# Substitutions in a helical minibinder against the molybdopterin synthase sulfur carrier subunit

The surface the binder covers on its target, a bacterial molybdopterin synthase sulfur carrier subunit, runs from a proline-bearing helical patch across exposed strands to loops with several hydrophobic side chains. The 70-residue minibinder lays two helices over it. None of these binders has been made or assayed, and all structures and binding outcomes are computed.

Target sequence: MGVKVIIPTPLRQYADKNASVVVEGKTVDEVMQNLTALHGELKRHLYGEDGKLRRFVNIYRNEEDIRYLEKENTPVKDNDVLNIVPSIAGGNIHFGNEAVLPGIPGRK

Starting binder sequence: PTEEERRKARARRSYAIFAPVYLTSLRIIDAYLASGPDPDSPLAVEMRLLKRWNEMNLAELERQYRAAMQ

The two are predicted to dock like this:
Amino acid sequence: MGVKVIIPTPLRQYADKNASVVVEGKTVDEVMQNLTALHGELKRHLYGEDGKLRRFVNIYRNEEDIRYLEKENTPVKDNDVLNIVPSIAGGNIHFGNEAVLPGIPGRK
Amino acid sequence: PTEEERRKARARRSYAIFAPVYLTSLRIIDAYLASGPDPDSPLAVEMRLLKRWNEMNLAELERQYRAAMQ
Repeated sequence: MGVKVIIPTPLRQYADKNASVVVEGKTVDEVMQNLTALHGELKRHLYGEDGKLRRFVNIYRNEEDIRYLEKENTPVKDNDVLNIVPSIAGGNIHFGNEAVLPGIPGRK
Repeated sequence: PTEEERRKARARRSYAIFAPVYLTSLRIIDAYLASGPDPDSPLAVEMRLLKRWNEMNLAELERQYRAAMQ
């Protein structure tokens, strides 16, 4: 079976216009590696040159933000759904002297 | 619960989780852009792209929600 990954609308052009892709993996990291192996053009939009997710890219396993789980090591199983969401979260962004944005979603 | 009720419950939960994420992000981005940054700065360019991403995702979430409720 596999894990269903919902592709954000603006990136579907890099996933053969599919709204979702089913890939195998035991962790979020494995699923994302397999996803970007299938659709190589997605990789430059999701990952930076350091091999990490870009600062404005976040992932939910089902309805849970993986930043509050085990991050990329968060386990997944068949029939789980990953959502790739745009996020201002990640904390260390300065908008001049306005605000340093805390992590979103802050269920803390 | 029936399959219809389960489908509607999933759609309500998905909307409740993700709509606030997109809306909060849009509010923050709009505040940044309203502060008058250099429109050609890398951050301003990135924020305008991120705004479009959130707008498109929110629109799709709303469309999916309406379809599930019919």

At the start, the binder's first helix places Phe18 on the target's strands, and Ile28 and Ile29 against target loop residue Ile88. The second helix sets Leu50 among target Phe56, Pro86 and Ile88, and Trp53 beside target Pro10 and Leu11. All substitutions are in the binder, and each set is applied to the best design so far and compared with it.

## Design 1: I17T/E46Q

The I17T/E46Q variant is predicted to engage the target far more strongly than the starting binder. On the first helix, Thr17 keeps isoleucine's contact with target Glu63 and adds target Tyr60. On the second, Gln46 still rests against target Phe56 but gives up glutamate's salt bridge to target Arg55. Binder Ile28 also gains target Phe95. A small polar residue may suit the neighborhood of Glu63, though the two effects cannot be separated. Both substitutions carry forward.

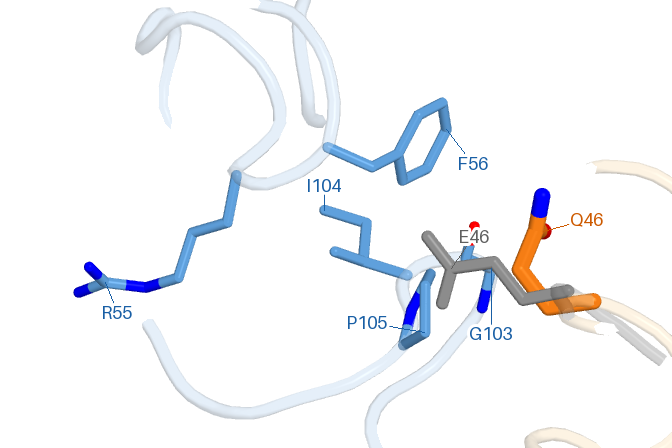
E46Q beside target Arg55 and Phe56, with the old side chain gray, the new one orange and target residues blue. Each close-up shows one of several predicted models, with close polar atoms joined by dashes; the text goes by what most predictions agree on, which may be fewer bonds.

## Design 2: Y22W/S25D

For Y22W/S25D, the computed verdict is an impaired binder. Trp22 keeps tyrosine's contact with target Val85 and adds a hydrogen bond to the backbone of target Pro86. Asp25 retains serine's bonds to target Ser87 and Ile88 and adds one to Ala89. On the second helix, however, binder Leu50 loses target Pro86 and Ser87, and binder Asn54 loses its bond to Pro86. These losses may outweigh the first helix's gains, and the pair is dropped.

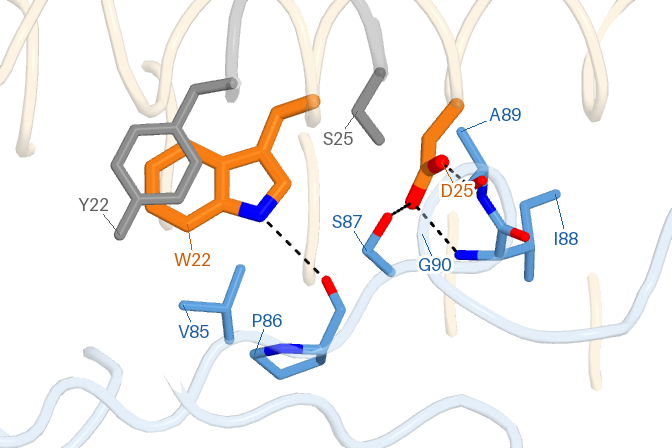
Y22W and S25D along the target stretch from Val85 to Gly90.

## Design 3: W53F/N57D/Q64E

The modelled effect of W53F/N57D/Q64E, all on the second helix, is favorable. Phe53 covers target Pro10, Leu11 and Pro86 as tryptophan does. Asp57 keeps asparagine's hydrogen bond to the backbone of target Thr9, adds one to its side chain and meets target Pro8. Position 64 has no lasting contact either way, and binder Ser25 loses its bond to target Ser87. A carboxylate accepting two hydrogen bonds is a plausible, unproven source of the gain. All three substitutions are kept.

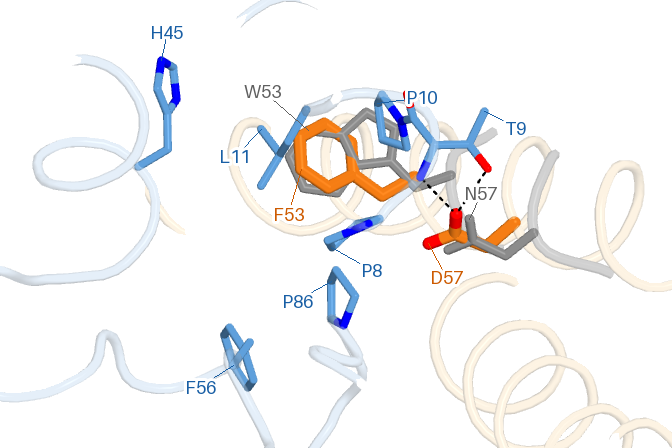
W53F and N57D with target Pro8, Thr9, Pro10, Leu11 and Pro86.

## Design 4: T24R/S25A

Variant T24R/S25A has lower predicted affinity than the best design so far. Neither threonine nor arginine at position 24 contacts the target steadily. Ser25 lies against target Ser87 and bonds to the backbone of target Ile88, whereas alanine only grazes Ile88. Binder Tyr22 also loses target Val85, and binder Leu50 loses target Ser87. The missing hydroxyl seems the likelier cause, and neither change is retained.

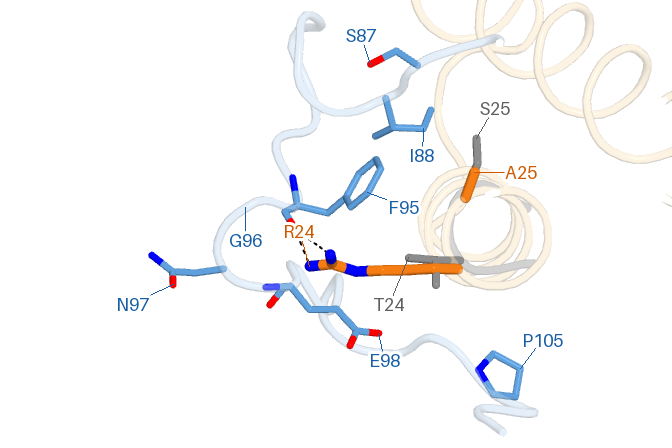
T24R and S25A with target Ser87, Ile88 and Phe95.

## Design 5: I29A/D57F

Set against the best design so far, I29A/D57F is far inferior in predicted binding and is discarded. It cannot be placed reliably on the target, so its contacts are unknown. Alanine removes most of a side chain that touches target Ile88, and a phenyl ring cannot reproduce aspartate's hydrogen bonds to target Thr9. Either loss could matter.

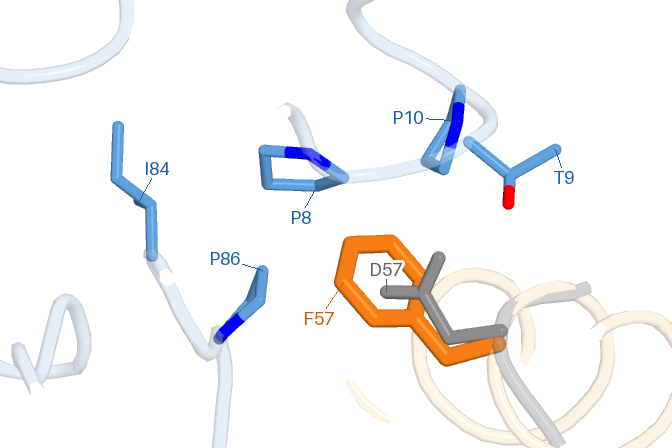
D57F overlaid on the earlier design's pose, near target Pro8, Thr9 and Pro10.

## Design 6: I28D/F53L

Variant I28D/F53L is annotated as sharply lowering predicted affinity. Asp28 stays against target Ile88 but loses isoleucine's contact with target Phe95. Leu53 reaches only target Pro10, where phenylalanine also covers Leu11 and Pro86. Both helices lose nonpolar contact, and a charge beside the hydrophobic loop probably pays a penalty for shedding water. The pair is set aside.

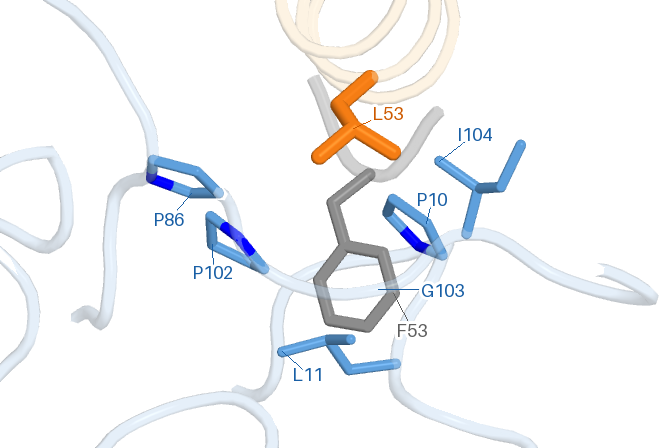
F53L facing target Pro10, Leu11 and Pro86.

## Design 7: S25Y/L50Y

The S25Y/L50Y variant is expected to engage the target much less strongly than the best design so far. Tyr25 spreads over target Pro86, Ser87 and Ile88 and bonds to Ser87, but lacks serine's backbone bond. Tyr50 keeps target Phe56 and Ile88 while losing Pro86 and Ser87. The binder shifts, taking its Gln46 and Met47 off target Phe56 and its Phe53 off target Leu11. The rings may be too bulky here, and neither is kept.

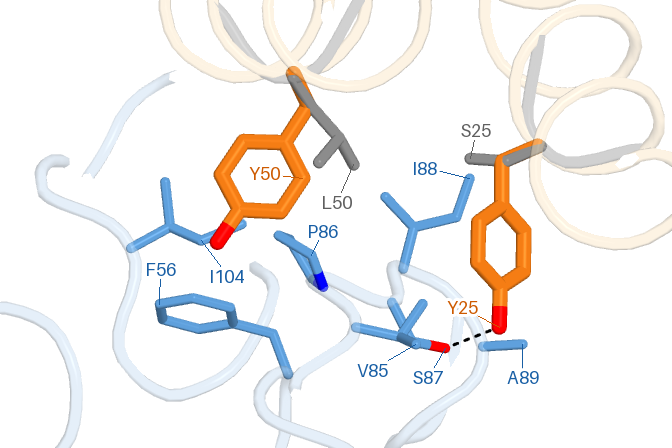
S25Y and L50Y near target Phe56, Pro86, Ser87 and Ile88, with the old binder overlaid on the new pose.

## Design 8: I28Q/F53G/M56L

For I28Q/F53G/M56L, the computed verdict is a roughly equivalent binder. Gln28 keeps target Ile88 but loses Phe95, Gly53 merely brushes target Pro10, and Leu56 holds target Thr9 without methionine's contact to Pro10. Binder Asp57 gains packing against target Thr9, while binder Leu50 loses target Ile88.

The contacts do not explain why so much loss is tolerated. The result does suggest that a ring at 53 is dispensable, and that the charge at 28 may be the larger problem in Design 6. Design 3 remains the best design so far.

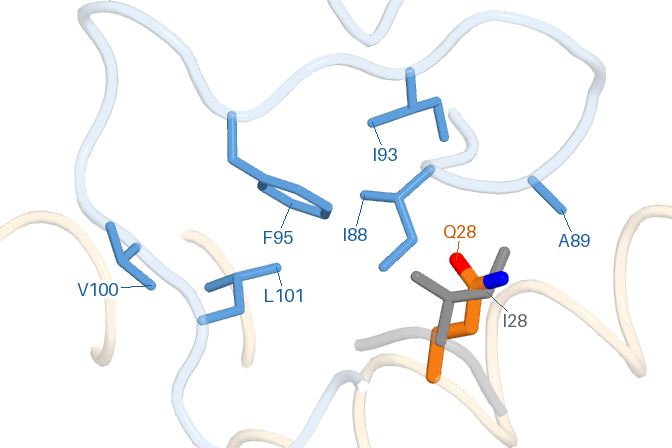
I28Q beside target Ile88, Phe95 and Leu101.

## Design 9: F18M/N54F

The predicted effect of F18M/N54F on binding is severely detrimental, and no dependable bound arrangement emerges. In the parent, Phe18 lies across target Tyr60, Asn83 and Val85, and Asn54 bonds to the backbone of target Pro86. Methionine lacks the flat ring and phenylalanine lacks the amide, so two anchors may be weakened at once. Both substitutions are dropped.

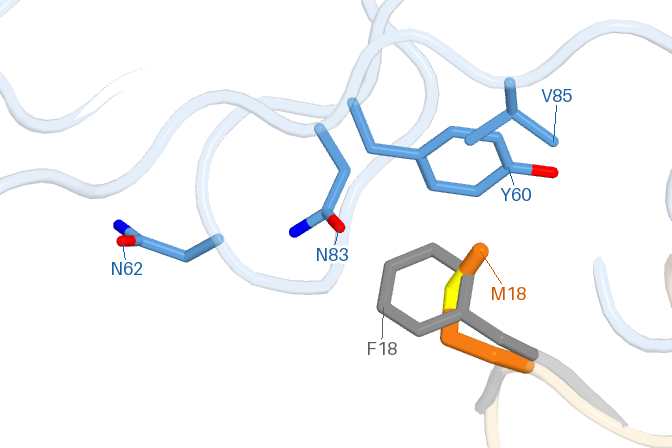
F18M superimposed on the earlier design's pose, with target Tyr60, Asn83 and Val85.

## Design 10: V21I/R27Q/N54L

Variant V21I/R27Q/N54L has far lower modelled affinity and is not retained. Ile21 settles against target Tyr60, which valine only skims, and position 27 stays without steady contact. Leu54 loses asparagine's bond to target Pro86 and supplies nothing in its place. Binder Ser25, Gln46 and Leu50 lose packing with target Ser87, Phe56 and Pro86, respectively. Together with Design 9, this suggests that the Asn54 amide helps seat the binder.

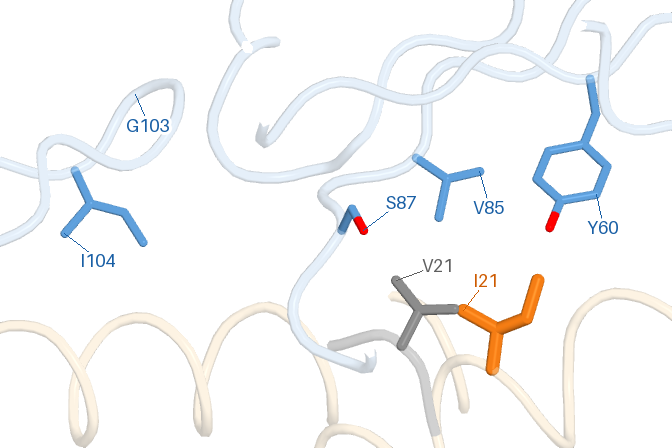
V21I near target Tyr60, Val85 and Ser87.

## Design 11: V21M/I28A/L50V

Compared with the best design so far, V21M/I28A/L50V shows greatly inferior computed binding. Met21 turns valine's glancing contacts into packing with target Tyr60, Val85 and Ser87. Ala28, however, no longer reaches target Phe95, and Val50 loses target Pro86 and Ile88. Shortening two hydrophobic side chains appears to cost more than methionine returns, and the set is discarded.

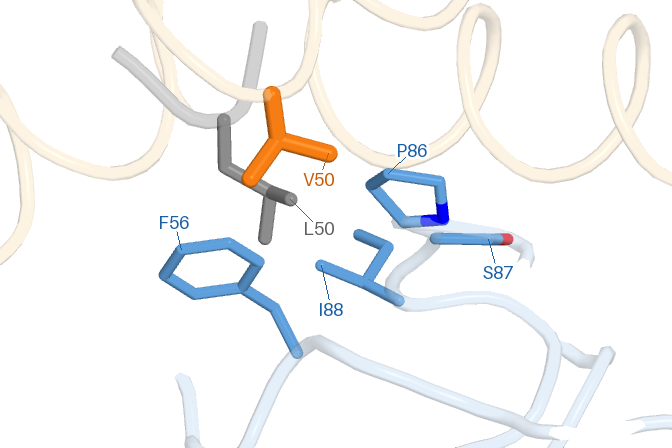
L50V among target Phe56, Pro86, Ser87 and Ile88.

## Design 12: F18L/R27Y/L50K

Variant F18L/R27Y/L50K is marked as strongly affinity-lowering in the prediction, with a placement too uncertain to read contacts from. Arg27 has no steady partner to lose, so suspicion falls on the other changes. Leu18 takes the ring off the target's strands, and Lys50 brings a charge to the largely nonpolar site between target Phe56, Pro86 and Ile88. None carries forward.

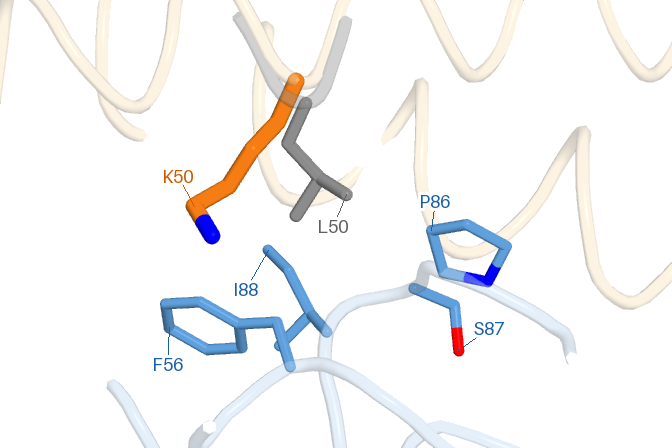
L50K laid onto the earlier design's pose, with target Phe56, Pro86, Ser87 and Ile88.

## Design 13: F18L/S25T

The F18L/S25T variant is predicted to engage the target far less strongly than the best design so far. Leu18 loses target Tyr60 and keeps only marginal contact with Asn83 and Val85. Thr25 preserves serine's interactions and adds hydrogen bonds to target Ser87 and the backbone of Ala89. The visible loss is at position 18, making the missing ring the likelier cause, although threonine may have a cost of its own. The pair is dropped.

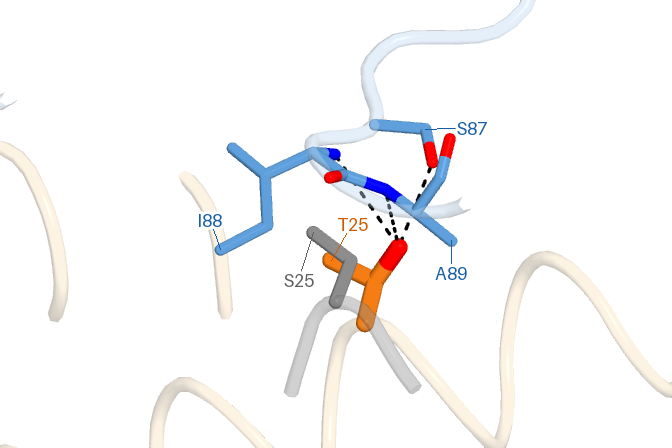
S25T alongside target Ser87, Ile88 and Ala89.

## Design 14: D57E/E60D

For D57E/E60D, the modelled verdict is a heavily impaired binder. The longer Glu57 keeps target Pro8 and the backbone bond to Thr9 and adds Pro10, but loses the bond to the Thr9 side chain. The shorter Asp60 trades a salt bridge with target Arg12 for a hydrogen bond to Thr9. Net charge is unchanged, so the placement of these second-helix carboxylates probably matters. Neither change is kept.

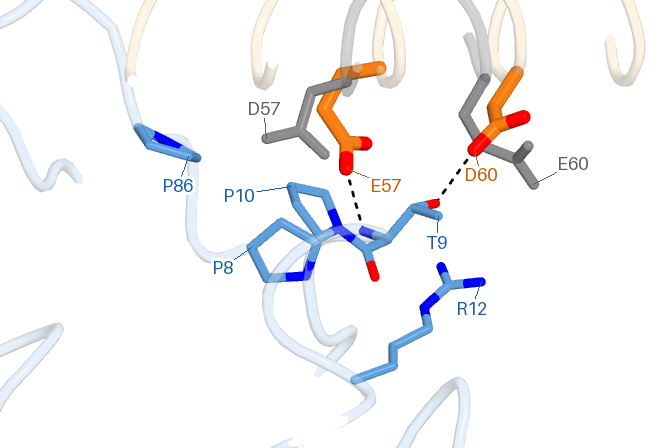
D57E and E60D near target Pro8, Thr9, Pro10 and Arg12.

## Design 15: F18Y/F53Y

The computed effect of F18Y/F53Y on binding is favorable. Tyr18 retains target Tyr60, Asn83 and Val85 and extends to Glu63. Tyr53 covers target Pro10, Leu11 and Pro86 just as phenylalanine does. Each hydroxyl leaves the ring's packing intact and may suit a polar or exposed rim, but their separate contributions are unknown. Both carry forward into the new best design so far.

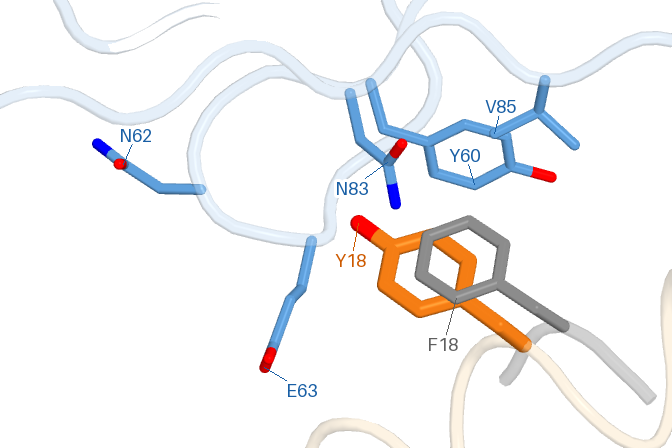
F18Y with target Tyr60, Glu63, Asn83 and Val85.

## Design 16: T17I/Y18L/A31G

Variant T17I/Y18L/A31G has much lower expected affinity and is set aside. Ile17 keeps target Glu63 and adds Tyr60, but Leu18 loses both and scarcely reaches target Asn83 and Val85. Binder Met47 gains target Phe95. Position 31 makes no steady contact, though glycine could destabilize the first helix. Leucine at 18 again accompanies a large drop, strengthening the case for a ring there.

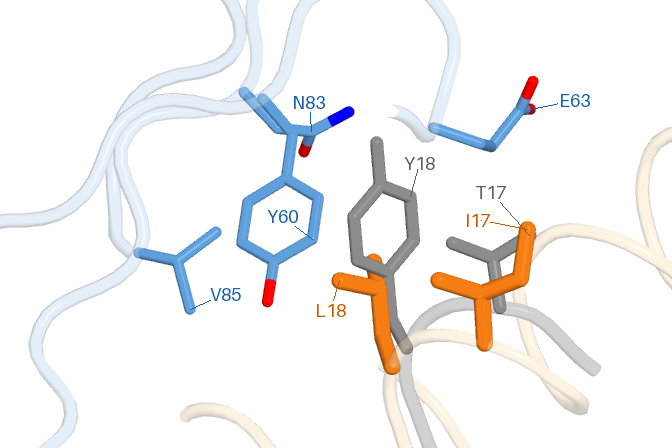
T17I and Y18L facing target Tyr60, Glu63, Asn83 and Val85.

## Design 17: L50I/N54M

Set beside the best design so far, L50I/N54M is far inferior in modelled binding. Ile50 holds target Phe56 and Ile88 but loses Pro86 and Ser87. Met54 touches target Pro86 without asparagine's hydrogen bond. Binder Ser25 gains hydrogen bonds, yet binder Ile28 and Tyr32 both leave target Phe95. Hydrophobicity alone seems unable to replace leucine's shape and asparagine's amide, and the pair is discarded.

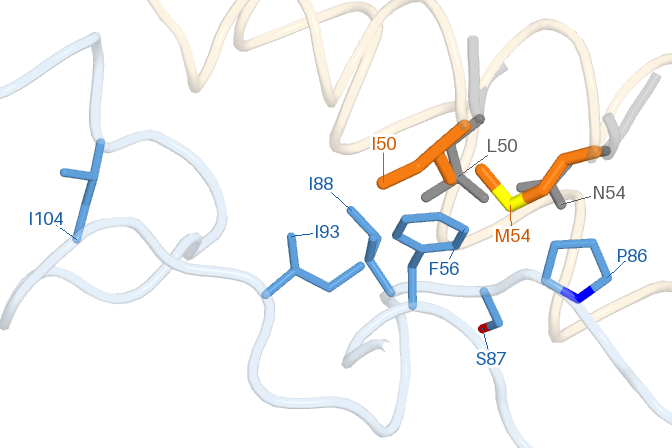
L50I and N54M beside target Phe56, Pro86, Ser87 and Ile88.

## Design 18: Y18F/Y22L/Y53W

Variant Y18F/Y22L/Y53W is annotated as approximately preserving predicted affinity. Phe18 and Trp53 keep the partners of the tyrosines they replace, including target Glu63 for Phe18, so that contact does not require a hydroxyl. Leu22 only grazes target Val85, where tyrosine packs, and binder Met47 loses target Phe56. Aromatic exchanges and lighter contact at 22 appear tolerable together. Design 15 stays in place.

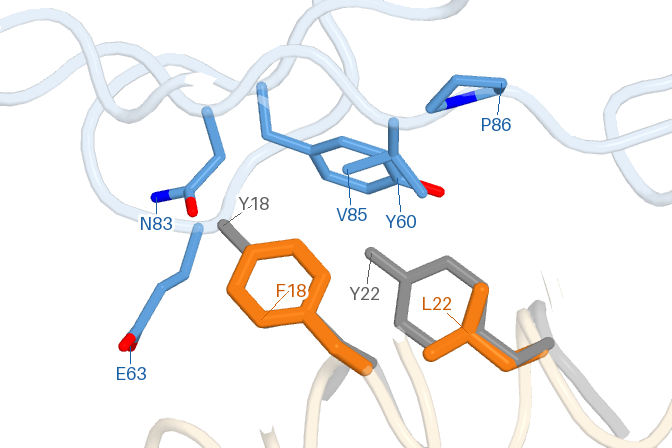
Y18F and Y22L with target Tyr60, Glu63, Asn83, Val85 and Pro86.

## Design 19: L43F/E60D

The L43F/E60D variant is predicted to engage the target about as strongly as the best design so far and is not adopted. Leu43 on the second helix has no steady contact, whereas Phe43 meets target Phe56 and Phe95. Binder Ile28 loses target Phe95, possibly cancelling that gain. Asp60 here keeps the salt bridge to target Arg12, hinting that the drop in Design 14 comes from Glu57 or from the combination.

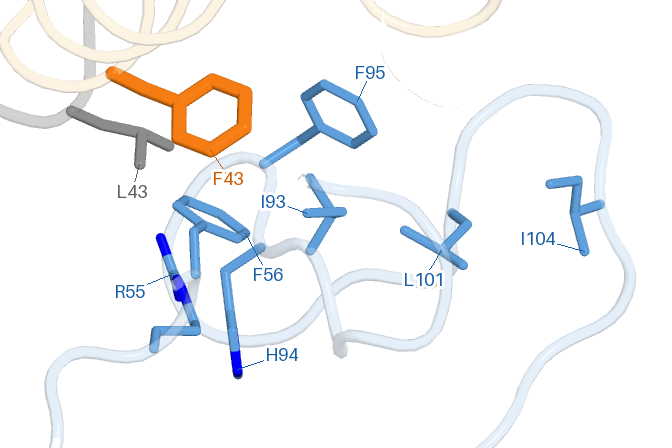
L43F near target Arg55, Phe56 and Phe95.

## The final design and the target's preferences

Design 15 is the best overall, with a confidently modelled interface and far better predicted binding than the start. Its net substitutions are I17T/F18Y/E46Q/W53Y/N57D/Q64E.

Final binder sequence: PTEEERRKARARRSYATYAPVYLTSLRIIDAYLASGPDPDSPLAVQMRLLKRYNEMDLAELEREYRAAMQ

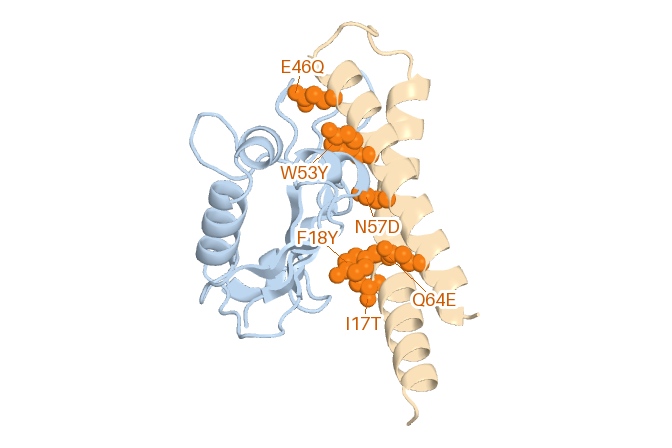
The final complex, with the target pale blue, the binder pale orange and side chains that differ from the start as orange spheres.

Because every design changes several residues, preferences at single positions are inferences. On the binder's first helix, the predictions favor tyrosine or phenylalanine at 18, lying across target Tyr60, Asn83 and Val85. They favor a small serine at 25, bonded to the backbone of target Ile88. Binder Ile28, Ile29 and Tyr32 cover target Ile88 and Phe95, although glutamine at 28 is tolerated in one combination. Thr17 and Gln46 are favored as a pair.

On the second helix, the predictions favor leucine at 50, fitted between target Phe56 and the Pro86 to Ile88 segment, and asparagine at 54, bonded to the backbone of target Pro86. They also favor aspartate at 57 for target Thr9, and an acid at 60 that reaches target Arg12. Position 53 is more permissive, accepting tyrosine, phenylalanine, tryptophan and, in one setting, glycine.

The changes to avoid, on these predictions, are those that remove the ring at 18, put charge at 28 or 50, reshape Leu50, or replace Ser25, Asn54 or Asp57. Extra contacts elsewhere do not make up for such changes in any design modelled here.